Q: The target is 2-hydroxy-3-oxopropionate reductase, with this sequence: MLDAPVSGAEPGAVAGTLAIMVGGDETAFEALKPVLLQMGASATRVGPLGAGNVAKLANQAIVAVNIAVLGEALVLAHRAGVDPAAVLDAIGGGLAGSNVMKAKGPMMLAGGFNPGFRVELHAKDLDNALATGHETATPLPLTAAVREMLAALSASGQDDRDHSALVSYFERLSGTELPR

The starting minibinder is: GPGTTDDDDADELLAEVVDAFEEGKYSDEILEKMKEIRKTHKEYVRKLKKAIDAGDNGELSDEEAEKKIRAINRKERKKLRKRMREVREVIKAL

The two are predicted to dock like this:
């Protein structure tokens, strides 16, 4: 028995750069690995059955927090009188840089939120992460905070937008919008 | 909602392939059809890089490059959906 959830959203599926996270029997995984690698850039066995789904929840928590803090930081730069695009160019090669920044920073700057990955889908994944956290006595305070920010987007009718629309949460808090 | 179908399609296909393997129905034909998916991915990336480079080096205007990139995305996504259906058809025949 294997579980093999994927990460990389729609661009990763089209470009063949999905990260496939596998839980289950090691012999079965090794036999199927060549097939999995036709869909993704990597396939990693992370433990027994169910471990792939746990790895996906960890991935979704990290991605959500990265998107939120990116939006917050760009609004900070803008309110301080600094061009957010110039900030991205300056920090993208350092420790602050990430695949999230590369994929979602341009969307935030442009104000174009046609989905890659919908707000409602990410909210559902964070509900699952928080439920797993409760069941395992694992506090997830950053995940919980971003889950509430996604709830605010849902309440304002943004469920069908890309999760990079999280920047709009911070824009509203500061009474501003990034330059567009 | 009726949302992002490409990620759902990939998850669904992988689940079907895993099920076929565990039921003892896996065949070399499944692998060979999956290789066509990989080939389509590689060609898509190559075409996209070429269009981006042409915009960056001035062979195409920004508007021309953007239009070409949208056309590449549309065409290659359609091909990928077709390749995924072909794999599903092989699994159904088993």
């Amino acid at each position: 028995m294997l579980d093999a959830p994927v990460s990389g959203a729609e661009p990763g599926a089209v470009a063949g750069t999905l990260a496939i996270m596998v839980g289950g029997d090691e012999t079965a995984f090794e036999a199927l690995k060549p097939v999995l690698l036709q869909m993704g850039a990597s396939a990693t066995r992370v433990g027994p059955l169910g471990a792939g789904n746990v790895a996906k929840l960890a991935n979704q928590a990290i991605v959500a927090v990265n998107i939120a803090v990116l939006g917050e930081a760009l609004v900070l730069a803008h309110r301080a009188g600094v061009d957010p695009a110039a900030v991205l160019d300056a920090i993208g090669g350092g420790l602050a840089g990430s695949n999230v920044m590369k994929a979602k920073g341009p969307m935030m700057l442009a104000g174009g939120f046609n989905p890659g990955f919908r707000v409602e889908l990410h909210a559902k994944d964070l509900d699952n992460a928080l439920a797993t956290g409760h069941e395992t006595a694992t506090p997830l305070p950053l995940t919980a905070a971003v889950r509430e920010m996604l709830a605010a987007l849902s309440a304002s009718g943004q469920d069908d937008r890309d999760h990079s629309a999280l920047v709009s949460y911070f824009e509203r808090l500061s009474g501003t919008e990034l330059p567009r | 909602g009726p949302g992002t179908t490409d990620d759902d399609d990939a998850d669904e296909l992988l689940a079907e392939v895993v099920d076929a393997f565990e039921e003892g129905k896996y065949s070399d034909e499944i692998l060979e059809k999956m290789k066509e998916i990989r080939k389509t991915h590689k060609e898509y990336v190559r075409k996209l890089k070429k269009a981006i480079d042409a915009g960056d080096n001035g062979e195409l205007s920004d508007e021309e490059a953007e239009k070409k990139i949208r056309a590449i995305n549309r065409k290659e996504r359609k091909k990928l959906r077709k390749r995924m259906r072909e794999v599903r058809e092989v699994i159904k025949a088993l």

A: Every structure and binding outcome discussed here is computed, not measured.

Q: What does Asp11→Asn + Phe21→Leu do in the binder's first helix?

A: Predicted binding is weaker. In the parent sequence, the best design so far, Asp11 grazes target Pro5, Val6 and Lys56, while Phe21 rests against target Ala28, Ala31 and Leu32. The variant cannot be placed reliably, and neither substitution can be singled out.

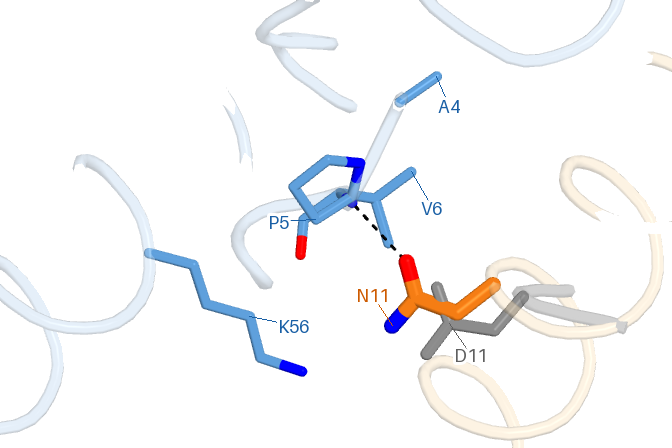
Asp11→Asn, with the old side chain gray, the new one orange, and target Ala4, Pro5, Val6 and Lys56 blue. Each close-up shows one of several predicted models, with close polar atoms joined by dashes; the text goes by what most predictions agree on, which may be fewer bonds.

Q: What about Pro2→Ala?

A: Predicted binding is essentially unchanged. Either residue in this loop only brushes target Arg118, and the parent sequence keeps proline.

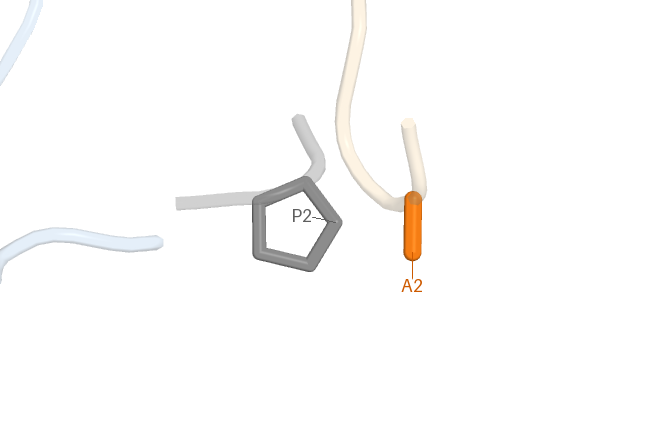
Pro2→Ala, with no target residue near enough to draw.

Q: And Phe21→Leu + Arg38→Thr?

A: The pair is expected to hurt. It removes the aromatic ring and the second-helix arginine that lies against target Gln38, leaving no dependable pose. Both losses so far include Phe21→Leu, but neither trial isolates it.

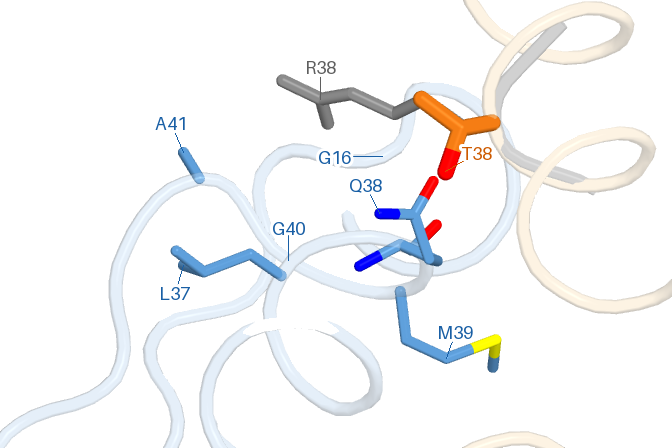
Arg38→Thr, overlaid on the earlier design's pose near target Leu37, Gln38 and Met39.

Q: How does Asp6→Leu fare in the first helix?

A: It brings a predicted gain and is carried forward. Aspartate sits near target Glu10, another negative charge. Leucine instead touches target Val14, with a backbone hydrogen bond to Glu10. Trading repulsion for nonpolar contact probably accounts for the gain.

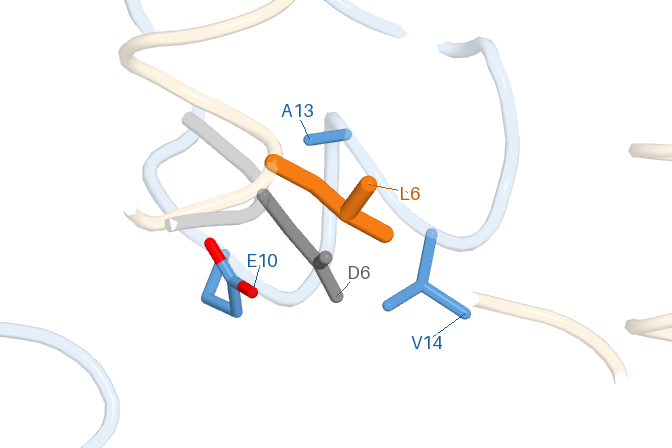
Asp6→Leu beside target Glu10, Ala13 and Val14.

Q: What comes of Asp11→Glu + Phe21→Thr?

A: Predicted binding holds level, so neither is kept. Glutamate preserves the hydrogen bond to target Val6's backbone and the salt bridge to target Lys56 that Asp11 now makes. Threonine retains only target Leu32 among the ring's partners, so phenylalanine appears dispensable in this combination.

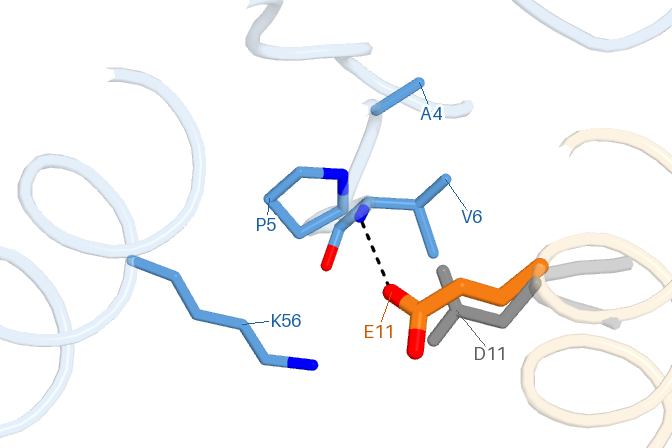
Asp11→Glu near target Pro5, Val6 and Lys56.

Q: What does Asp7→Tyr do?

A: Predicted binding is much stronger, and tyrosine joins the parent sequence. This first-helix position already touches target Ala9 and has a backbone hydrogen bond to Glu10. Tyrosine adds packing against target Val6, Ser7, Leu18 and Phe117, plus hydrogen bonds to Lys56 and the Val6 backbone. A large ring with a polar tip seems to suit this partly nonpolar site, outweighing binder Asp11's lost salt bridge.

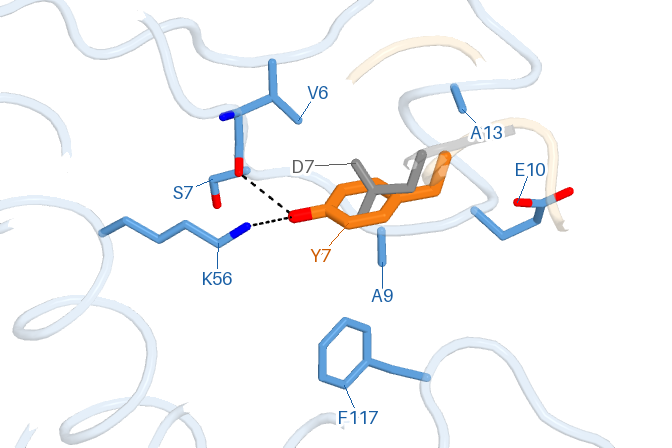
Asp7→Tyr among target Val6, Ser7, Ala9, Lys56 and Phe117.

Q: And Arg38→Gln + His41→Tyr, in the second helix?

A: That is a predicted loss. Glutamine still meets target Gln38. Tyrosine lies against target Val14, Ala15, Gly16 and Met39, but lacks histidine's hydrogen bonds to the backbone of target Ala13, Val14 and Gly16. Losing those may matter, although the arginine's removal could equally be responsible.

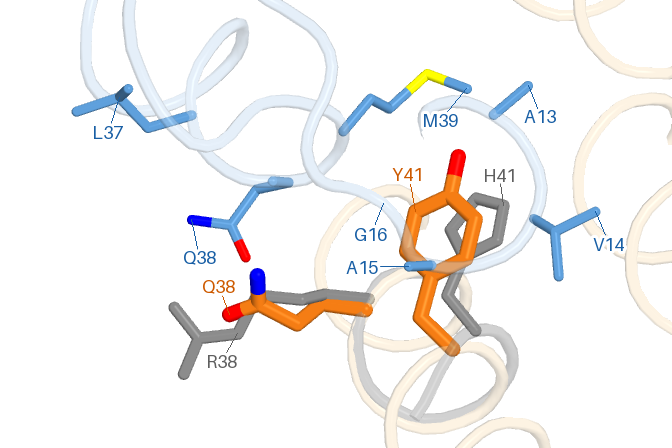
His41→Tyr and Arg38→Gln with target Val14, Gly16, Gln38 and Met39.

Q: What happens with Val18→Leu in the first helix?

A: Little changes in predicted binding, and valine stays. Valine touches target Leu2 and Leu32. Leucine keeps only Leu2, while binder Tyr26 picks up Leu32, perhaps compensating.

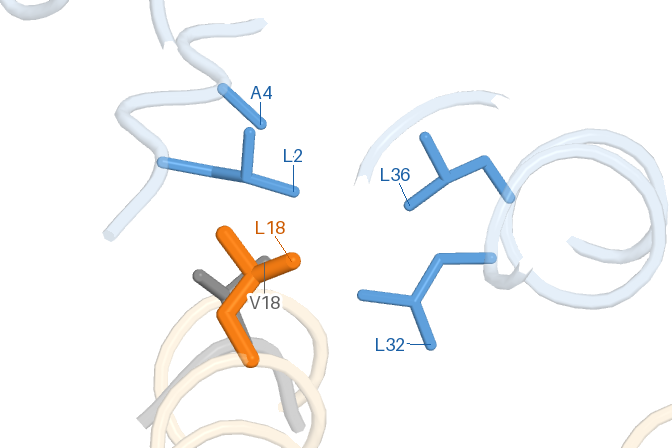
Val18→Leu near target Leu2, Ala4, Leu32 and Leu36.

Q: How about Leu6→Tyr?

A: It is expected to hurt. Packing shifts from target Val14 to Ala13, and the binder's neighboring Tyr7 loses its contact with target Ser7 and its hydrogen bond to Lys56. The bulkier ring may unsettle that neighbor.

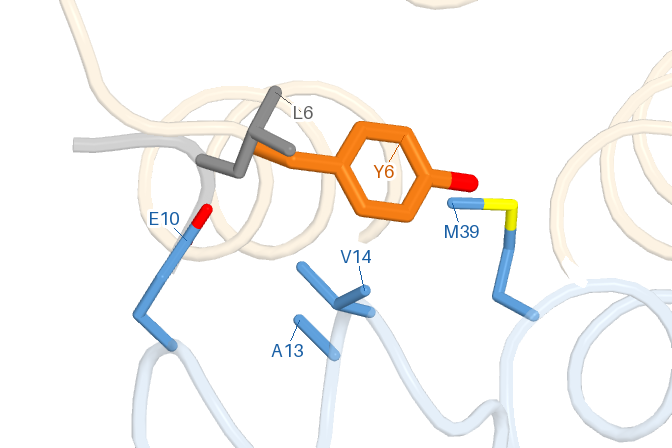
Leu6→Tyr beside target Glu10, Ala13 and Val14.

Q: What is the effect of Glu22→Asn, late in the first helix?

A: Predicted binding is stronger, and the substitution is kept. Asparagine still touches target Met1 and hydrogen-bonds to the Leu2 backbone, though glutamate's bond to the Met1 backbone goes. Elsewhere, binder Phe21 reaches target Leu2 and binder Asp8 gains a salt bridge to target Arg118, while binder Leu14 loses some packing. The shorter, neutral side chain may let the helix settle differently, but the contacts offer no single explanation.

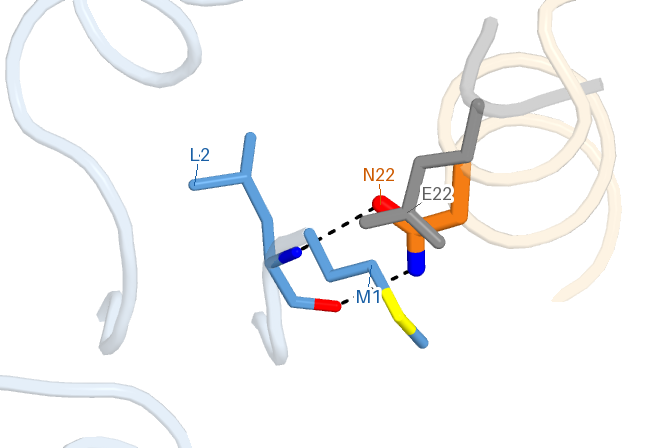
Glu22→Asn next to target Met1 and Leu2.

Q: And Leu6→His + Lys35→Asn?

A: The predicted loss is large. Leucine's contacts with target Glu10, Ala13 and Val14 give way to nothing stable, and binder Tyr7 loses its hold on target Val6 and Ser7. In the second helix, Asn35 hardly reaches target Gln38, which lysine lies against. Disruption around Tyr7 is a plausible cause, though the substitutions are not separated.

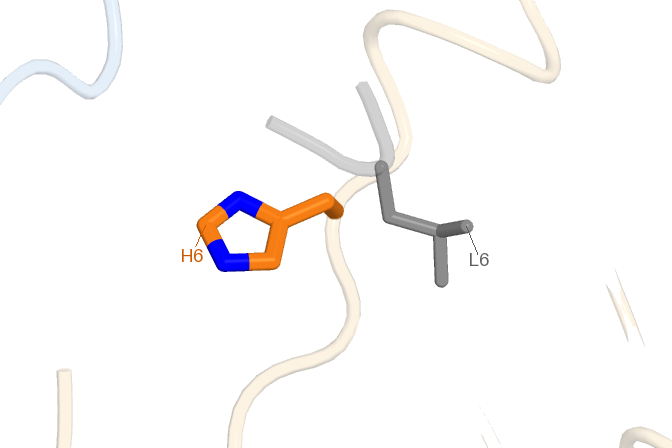
Leu6→His, with the old binder overlaid on the new pose and no target residue near enough to draw.

Q: What does Asp8→Glu + Lys68→Glu give?

A: A predicted gain, and both enter the parent sequence. In the first helix, the longer Glu8 keeps the salt bridge to target Arg118 and also reaches Leu121. Position 68, in the third helix, has no lasting target contact either way. The added reach may help, but so might the shift in overall charge.

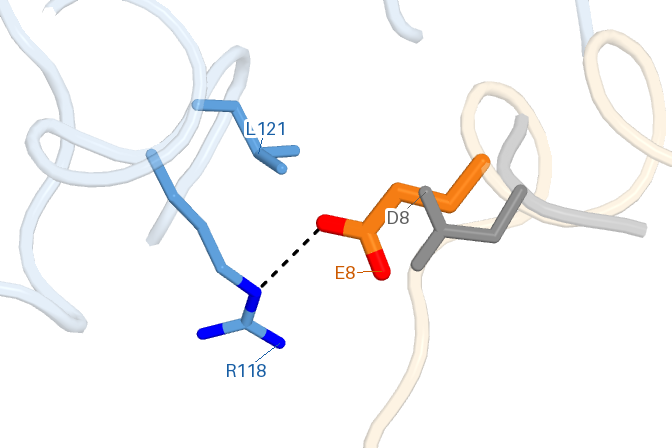
Asp8→Glu with target Arg118 and Leu121.

Q: What about Lys35→Ser?

A: Predicted binding stays about the same. Serine mostly gives up lysine's contact with target Gln38, suggesting that contact contributes little.

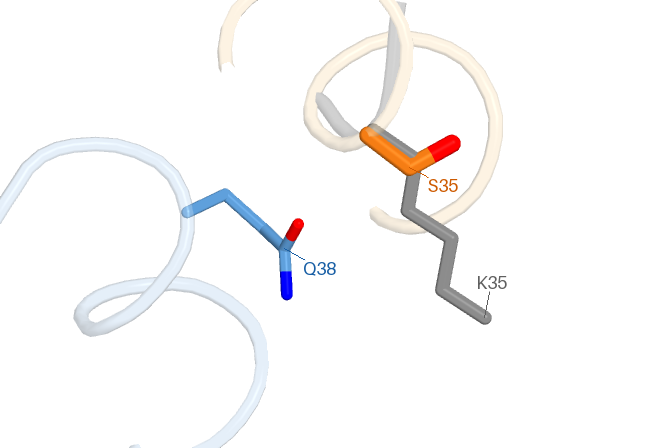
Lys35→Ser near target Gln38.

Q: And Lys35→Ile?

A: The prediction is again level. Isoleucine rests against target Gln38 as lysine does, so the positive charge seems unnecessary. The parent sequence retains lysine.

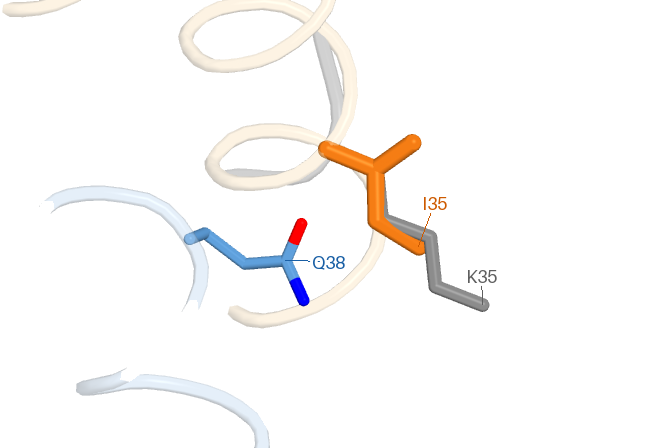
Lys35→Ile near target Gln38.

Q: How does His41→Arg fare?

A: It is expected neither to help nor to hurt. Arginine keeps the contacts with target Ala15 and Gly16 and adds Val14, possibly offsetting the loss of histidine's hydrogen bond to the Ala13 backbone.

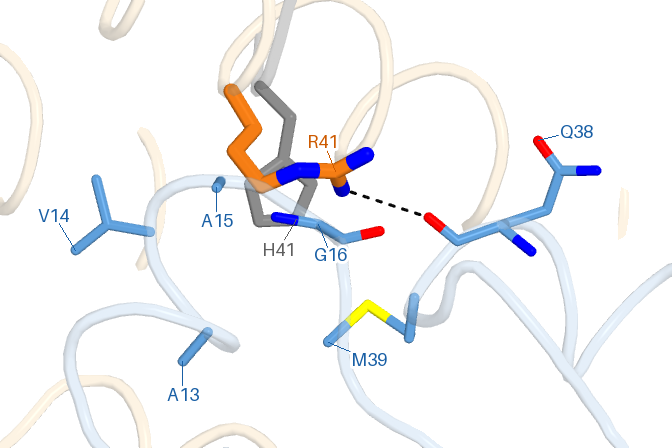
His41→Arg beside target Ala13, Val14, Ala15 and Gly16.

Q: And His41→Ser?

A: No clear change is predicted, so histidine remains. Serine touches target Ala15 and hydrogen-bonds to the backbone of Val14 instead of Ala13. This site apparently accepts polar side chains of very different sizes.

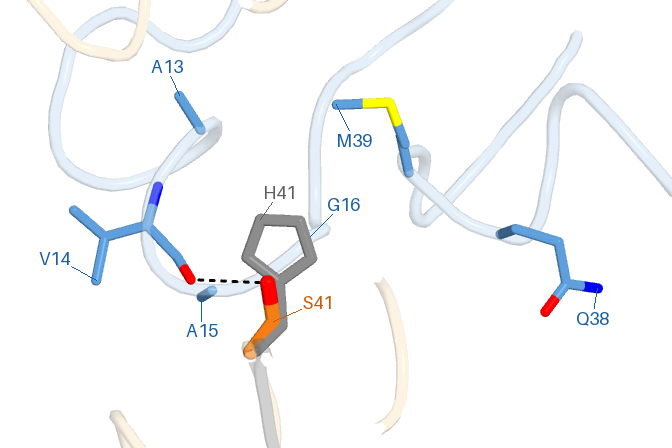
His41→Ser beside target Ala13, Val14, Ala15 and Gly16.

Q: What comes of Val18→Met + Arg38→Thr?

A: Predicted binding is much weaker. Methionine leaves target Leu2 for Ala4, Leu32 and Leu36. Threonine hydrogen-bonds to target Gln38 but loses arginine's packing there and its bond to the Leu37 backbone. These contacts do not readily explain so large a loss, or show which substitution causes it.

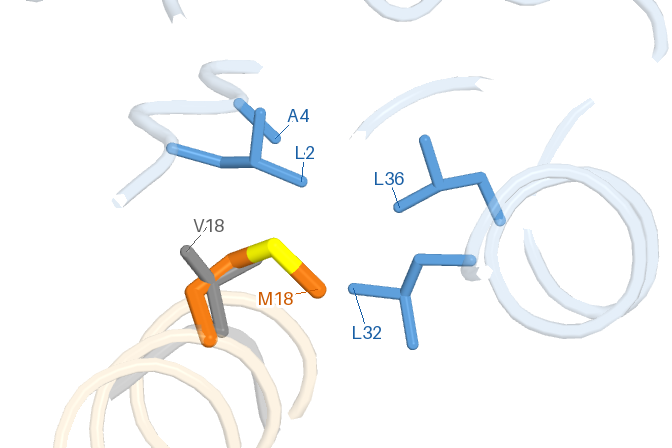
Val18→Met among target Leu2, Ala4, Leu32 and Leu36.

Q: Which design is best overall?

A: The one carrying Asp6→Leu + Asp7→Tyr + Asp8→Glu + Glu22→Asn + Lys68→Glu, with a confidently modelled interface and much stronger predicted binding than the start: GPGTTLYEDADELLAEVVDAFNEGKYSDEILEKMKEIRKTHKEYVRKLKKAIDAGDNGELSDEEAEKEIRAINRKERKKLRKRMREVREVIKAL

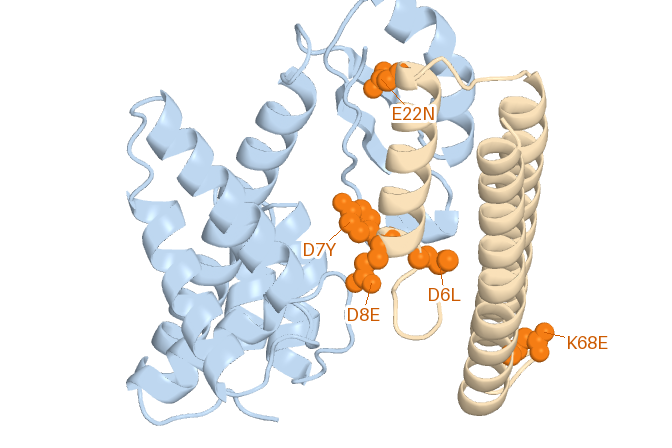
The final complex, with the target pale blue, the binder pale orange and side chains that differ from the start as orange spheres.

Q: What does this target want from a binder?

A: The predictions chiefly favor tyrosine at binder position 7, packing against target Val6, Leu18 and Phe117 and hydrogen-bonding to Lys56. Beside it they favor nonpolar Leu6 against target Val14 and, less certainly, acidic Glu8 facing target Arg118. At position 22, neutral asparagine is preferred to glutamate beside target Met1 and Leu2.

Binder Leu13, Leu14, Val18, Phe21, Tyr26, Leu31, Met34 and Ile37 cover a hydrophobic surface including target Leu2, Leu32, Val35 and Met39, though most are never varied. Position 35 tolerates serine or isoleucine, and position 41 arginine or serine.

The predictions argue against aspartate or tyrosine at position 6, and possibly histidine. They also lean toward keeping Arg38 and avoiding Leu21, Met18 and Tyr41 in the binder, although that evidence comes entirely from paired substitutions.